The target is transcription elongation factor 1 homolog, from Euteleosteomorpha.

Target sequence: KAHEPTHSMGRRKSKRKPPPKKKLTGNLDTQFTCPFCNHEKSCDVKMERTRNTGIISCTVCLEEFQTPITYLSEPVDVYSDWIDACEAANQ

Starting nanobody, numbered sequentially along the chain: EVQLVESGGGLVQAGGSLRLSCVASGIGANLNRAAWYRQPPGNERDWVATIKDEEIRYADSVKGRFTVSRDNAKNTLYLQMNSLEPEDTATYYCWDMSERIWGQGTLVTVSS

Backbone model:
């Protein structure tokens, strides 16, 4: 995100301690509530960056969605795209 | 355009059985990835069962009583409902996961 807080004491070379967010794919903290079956923490996000594709699926009801991603995308962006697609299908 | 049409709903006494059908039509229509949902009167739509390729899943509230099956030759998805309870009263909807479309629904009323 473009507005991350600047840490005045912690200004280090970024290559020495890169943010770990790229390693959190599939982490329990990124699991979401399924918009179809409403089970909490049932959805897993897979960020396939070599294919520029984010894939989210529910382990309970098996609903699945995939959407294009960029190098800046996060699991929550994939989930947001899924919610938007669900809203479009109801129209 | 793909369309889904549910049928088989009606009034049934508690303990009874019904079989619902969902017929898919249109170019490219199939039910390889499909699901049943239900909406009780005045309530939110609830997931009932999914058939995704060869994998089948059921909501806990219907396991052992409901069975989903598919007849690919007829492009039809079935929901066999046994041991019906008044709490199963709802409009039942077919959902095509691939086309992301709903059917129009078929009403099931279970009387005590």
């Amino acid at each position: 995100k473009a507005h991350e807080p600047t840490h005045s004491m912690g200004r280090r070379k970024s290559k020495r301690k890169p943010p770990p967010k790229k390693k959190l794919t599939g982490n329990l903290d990124t699991q979401f509530t399924c918009p179809f079956c409403n089970h909490e923490k049932s959805c897993d996000v897979k960020m396939e960056r070599t294919r520029n594709t984010g894939i989210i699926s529910c382990t309970v009801c098996l609903e699945e969605f995939q959407t294009p991603i960029t190098y800046l995308s996060e699991p929550v962006d994939v989930y947001s795209d899924w919610i938007d697609a669900c809203e479009a299908a109801n129209q | 355009e793909v369309q889904l049409v549910e049928s088989g709903g009606g009034l049934v006494q508690a303990g009874g059985s019904l079989r619902l059908s969902c017929v898919a039509s249109g170019i490219g229509a199939n039910l390889n990835r499909a699901a049943w949902y239900r909406q009780p009167p005045g309530n939110e739509r609830d997931w009932v069962a999914t058939i995704k390729d060869e994998e089948i899943r059921y909501a806990d509230s219907v396991k052992g009583r409901f069975t989903v099956s598919r007849d690919n030759a007829k492009n039809t998805l079935y929901l066999q409902m046994n041991s019906l309870e008044p709490e199963d009263t709802a409009t039942y909807y077919c959902w095509d996961m691939s086309e992301r479309i709903w059917g129009q629904g078929t009403l099931v009323t279970v009387s005590s």

Every structure and every effect on binding described here comes from computer prediction, and none has been measured.

We begin with two swaps in the nanobody, R33K and M97N. In the starting design, our first reference, Arg33 in CDR1 has no steady contact with the target, while Met97 in CDR3 rests against the target's Glu63. The pair ranks far worse. The prediction cannot place this variant on the target with confidence, so we have no new contacts to read, and we cannot yet tell the two swaps apart.

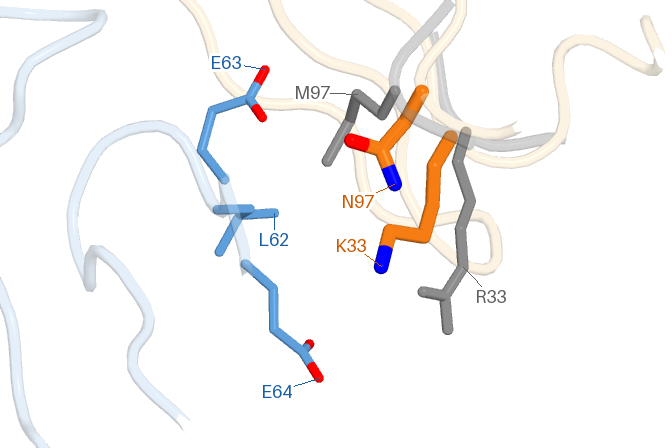
R33K and M97N, laid onto the starting pose near the target's Leu62, Glu63 and Glu64, with old side chains in gray, new ones in orange and target residues in blue. Throughout, dashed lines are the polar contacts of just the one model drawn; only those that persist from model to model count as bonds in the text.

Now take M97N alone, again replacing the methionine that lies against Glu63. Predicted affinity falls sharply, and once more no reliable pose emerges. In the starting design, then, this swap is enough to do the damage. Asparagine is shorter and more polar than methionine, and perhaps this version of the interface cannot spare the packing. The starting design remains the reference.

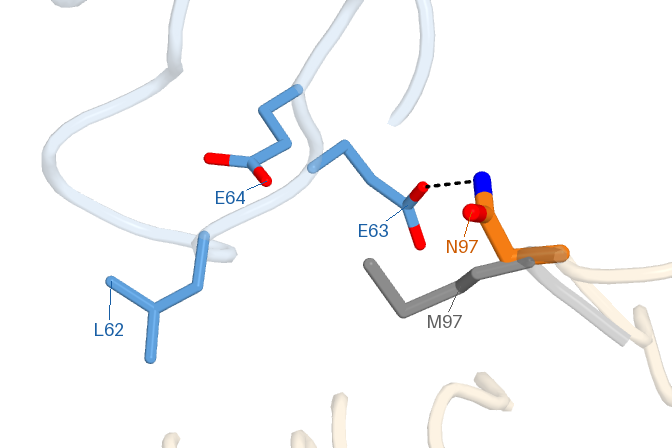
M97N beside the target's Leu62, Glu63 and Glu64.

The next design carries L31M in CDR1, where the leucine makes no lasting contact with the target. It ranks better. The methionine makes no lasting contact either, so the interface offers no explanation. A flexible, unbranched side chain might let the loop settle differently, but that is a guess. We keep Met31 in the new reference.

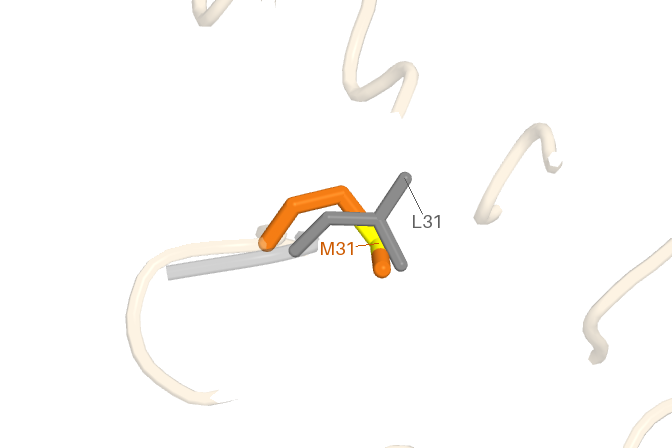
L31M, with no target residue close enough to be drawn.

On top of that come A34V in CDR1 and R100F in CDR3. Ala34 has no steady target contact. Arg100 only brushes a patch formed by the target's Phe36, Glu64 and Phe65 and by Trp82, Ala85, Cys86 and Ala89 on a helix. Predicted affinity rises. Val34 stays out of contact, but Phe100 settles against Phe65, Ala85, Cys86 and Ala89. These are largely nonpolar side chains, which should suit an aromatic ring better than a charged arginine. That is a plausible source of the gain, although Val34 could contribute from within the nanobody. Both swaps join the reference.

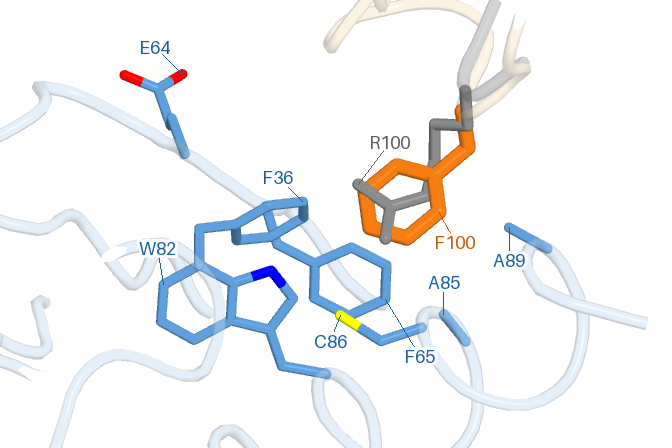
R100F among the target's Phe36, Phe65, Trp82, Ala85, Cys86 and Ala89.

We turn to R33Q and, in CDR2, K52N. In the current reference, Arg33 and Lys52 both form salt bridges with the target's Glu64. Lys52 also lies against Leu62 and Glu64 and hydrogen-bonds to the Leu62 backbone. Together the swaps are predicted to be very harmful. Gln33 still offers Glu64 a hydrogen bond, while the short Asn52 only grazes Leu62. Removing the positive charges around that glutamate is a likely cause, along with the lost reach of the lysine, though we cannot divide the blame. We keep neither swap.

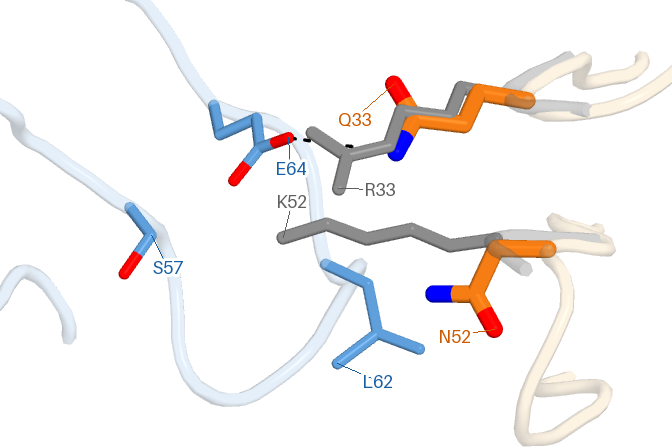
R33Q and K52N near the target's Ser57, Leu62 and Glu64.

What about R33K by itself, replacing the arginine that pairs with Glu64? This design ranks worse. Lys33 keeps the salt bridge, and the nanobody's Met97 even gains packing against Glu64, so the contacts give no obvious reason. Arginine's broad, flat tip can meet a carboxylate in ways that lysine's single amino group cannot, which may matter here. Arg33 stays.

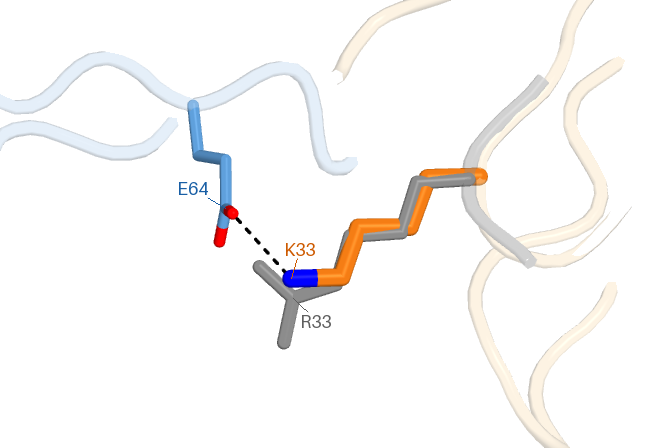
R33K facing the target's Glu64.

Next, M31L and F100R restore two starting residues while leaving Val34 in place. Met31 has no steady target contact, and Phe100 sits against Phe65, Ala85, Cys86 and Ala89. Predicted affinity falls a long way. Leu31 remains out of contact, and Arg100 merely skims Phe65 and Ala89. This fits the idea that the ring's nonpolar packing matters, but the earlier gain from Met31 is being undone at the same time. Val34 alone evidently cannot sustain the improvement, and the reference is unchanged.

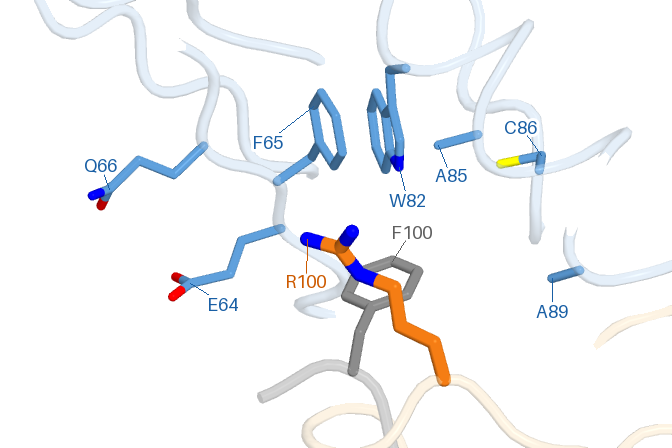
F100R near the target's Phe65, Trp82, Ala85, Cys86 and Ala89.

Back in CDR3, M97L exchanges the methionine lying against Glu63 for another nonpolar residue of similar size. The design ranks far below the reference. Leu97 still rests on Glu63, so a lost contact does not account for this. Leucine's bulkier, forked shape may fit this spot less well, and hydrophobicity alone is apparently not enough.

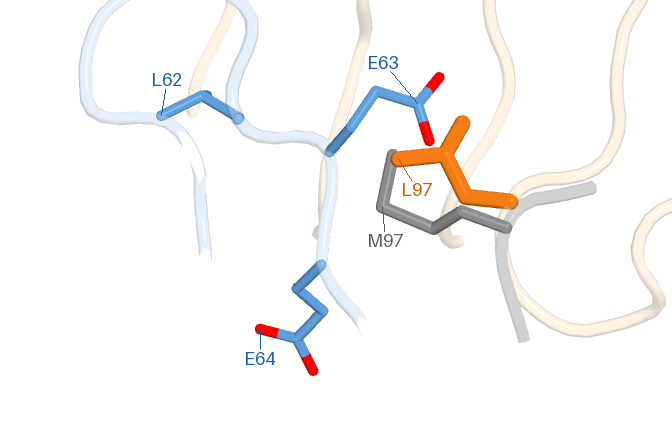
M97L next to the target's Leu62, Glu63 and Glu64.

At the same position, M97Y puts an aromatic ring where methionine meets Glu63. This swap is predicted to be strongly harmful. The variant has no trustworthy pose, and we can only suspect that a large, rigid ring crowds the target's strand. The reference keeps Met97.

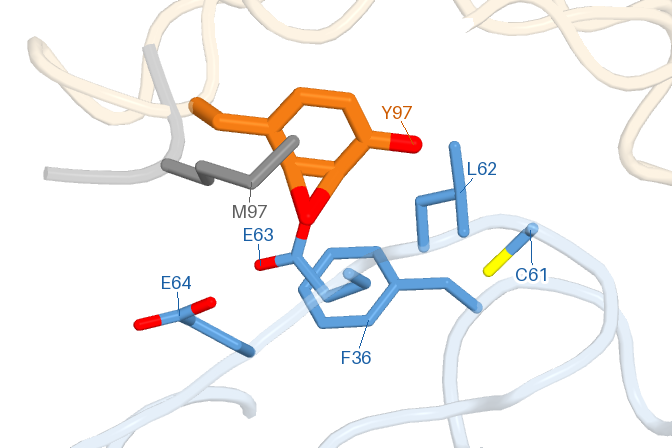
M97Y with the target's Phe36 and the stretch from Cys61 to Glu64.

We move to CDR1 for G28D and N32D. Neither Gly28 nor Asn32 is in steady contact with the target. Predicted affinity falls. The aspartates make no steady contacts either, so any reason is indirect. Added negative charge may be unwelcome on a nanobody approaching Glu63 and Glu64, or replacing glycine may strain the loop. Both swaps are dropped.

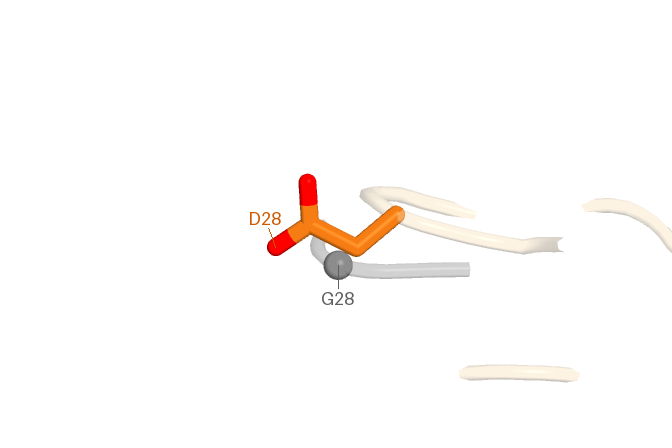
G28D, with no target residue near enough to show.

The following design combines K52E and F100W. Lys52 contacts the target's Leu62 and forms a salt bridge with Glu64, while Phe100 lies between Phe65 and the helix. The combination ranks far worse, and the prediction finds no dependable placement for it. Glu52 would bring a negative charge up to Glu64, and tryptophan might be too large for the space phenylalanine fills. Either could be responsible, so we cannot judge tryptophan on its own. The reference stands.

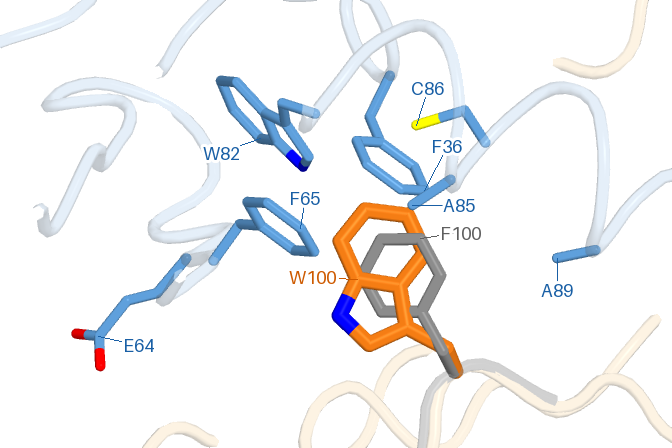
F100W, laid onto the reference pose among the target's Phe36, Phe65, Trp82, Ala85, Cys86 and Ala89.

Now M97N is made in the current reference, which carries Met31, Val34 and Phe100. The outgoing methionine still rests on Glu63. Here the swap is predicted to be helpful. Asn97 forms a hydrogen bond to the backbone of the target's Glu64, although Lys52 gives up its hydrogen bond to the Leu62 backbone and its packing on Glu64. A short amide is a natural partner for exposed backbone along a strand.

Remember that this very swap left the starting design without a reliable pose. One reading is that the intervening changes hold the nanobody in place well enough for asparagine to find its partner. The value of a swap can depend on the sequence around it. Asn97 enters the reference.

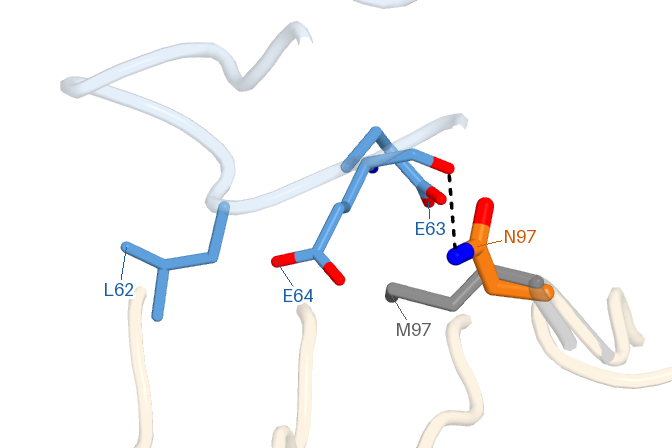
M97N alongside the target's Leu62, Glu63 and Glu64.

In CDR2, T50L replaces a threonine that hydrogen-bonds to the backbone of the target's Cys61. Predicted affinity drops steeply, and no convincing complex is found. Leucine has no hydroxyl to make that bond and needs more room, so it probably both leaves a backbone group unpaired and crowds the site. We keep Thr50.

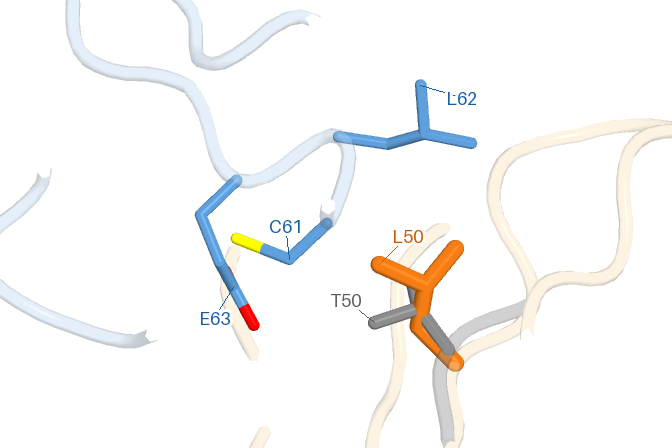
T50L, laid onto the reference pose beside the target's Cys61, Leu62 and Glu63.

Then comes A35H in CDR1, where the alanine makes only glancing contact with the target's Glu63. This design ranks far worse and cannot be positioned with confidence. A light contact need not mean there is space to fill. The nanobody's Tyr37 and Trp95 already hydrogen-bond to Glu63, and a histidine ring might intrude on that arrangement. Ala35 remains.

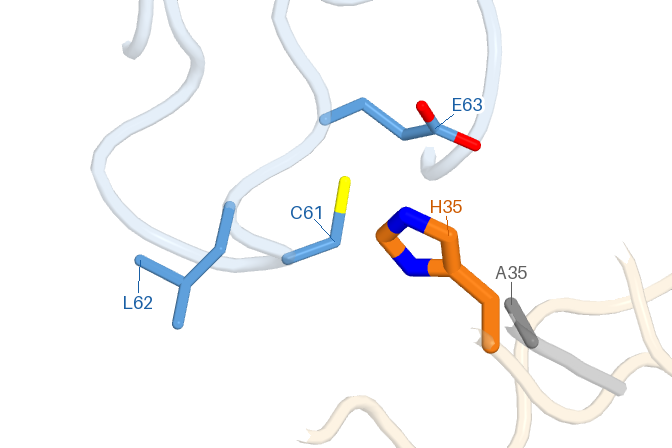
A35H near the target's Cys61, Leu62 and Glu63.

With N97A, we trim to a methyl group the side chain that hydrogen-bonds to the Glu64 backbone. The swap is predicted to be very harmful, leaving no credible pose. Alanine can offer neither asparagine's hydrogen bond nor methionine's reach, which suggests that being small is not sufficient here. The reference retains Asn97.

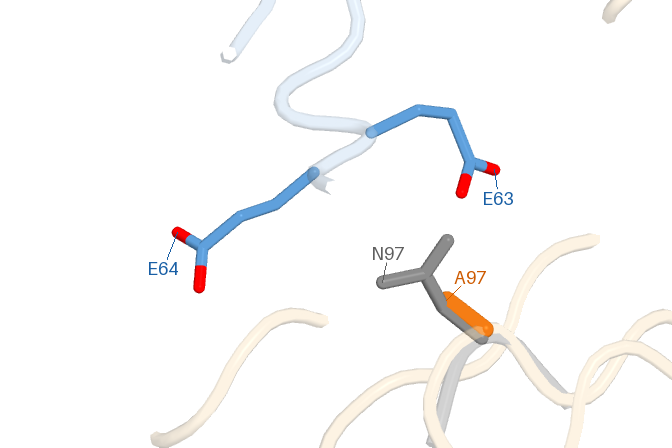
N97A, laid onto the reference pose by the target's Glu63 and Glu64.

In CDR2 again, R57F replaces an arginine that hydrogen-bonds to the backbone of the target's Thr59 and Val60 and leans on Leu62. Predicted affinity falls sharply, and the pose becomes uncertain. Phenylalanine could in principle cover a leucine, but its ring cannot donate those hydrogen bonds. This loop of the target seems to need a polar partner, and Arg57 stays.

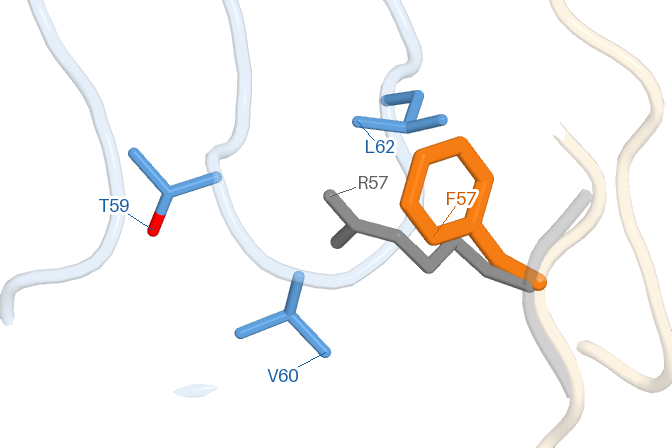
R57F, laid onto the reference pose near the target's Thr59, Val60 and Leu62.

The best design overall is therefore the one carrying L31M, A34V, M97N and R100F. It ranks far better than the start, and its interface is predicted with confidence.

Final sequence: EVQLVESGGGLVQAGGSLRLSCVASGIGANMNRVAWYRQPPGNERDWVATIKDEEIRYADSVKGRFTVSRDNAKNTLYLQMNSLEPEDTATYYCWDNSEFIWGQGTLVTVSS

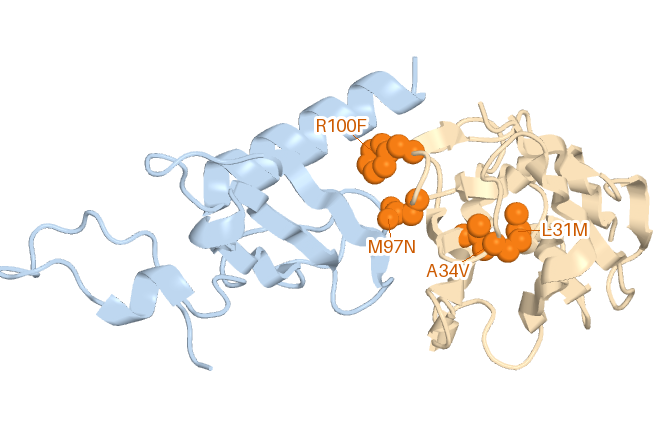
The whole final complex, with the target in pale blue, the nanobody in pale orange and the side chains that differ from the start as orange spheres.

So what does this target want from a binder? Around its Glu64, the predictions favor positive charge, with arginine at nanobody position 33 and lysine at 52. Along its backbone from Thr59 to Glu64, they favor hydrogen-bonding side chains: Arg57, Thr50 and, once the other retained swaps are present, Asn97. On the nonpolar patch of Phe65, Ala85 and Cys86, they favor designs with phenylalanine at 100. Met31 and Val34 accompany these without steadily touching the target.

The modelled interface also rests on nanobody residues that were never varied. Tyr37 and Trp95 cover the target's Phe36 and hydrogen-bond to Glu63, Trp47 lies on Cys37, Val60 and Cys61, Glu55 rests on Leu62, and Trp102 meets Ala89 and Asn90.

The predictions argue against stripping or reversing the positive charge near Glu64, adding acidic residues to CDR1, and putting nonpolar side chains in place of those that bond to the target's backbone. They also favor keeping position 35 small and avoiding leucine, tyrosine and alanine at 97.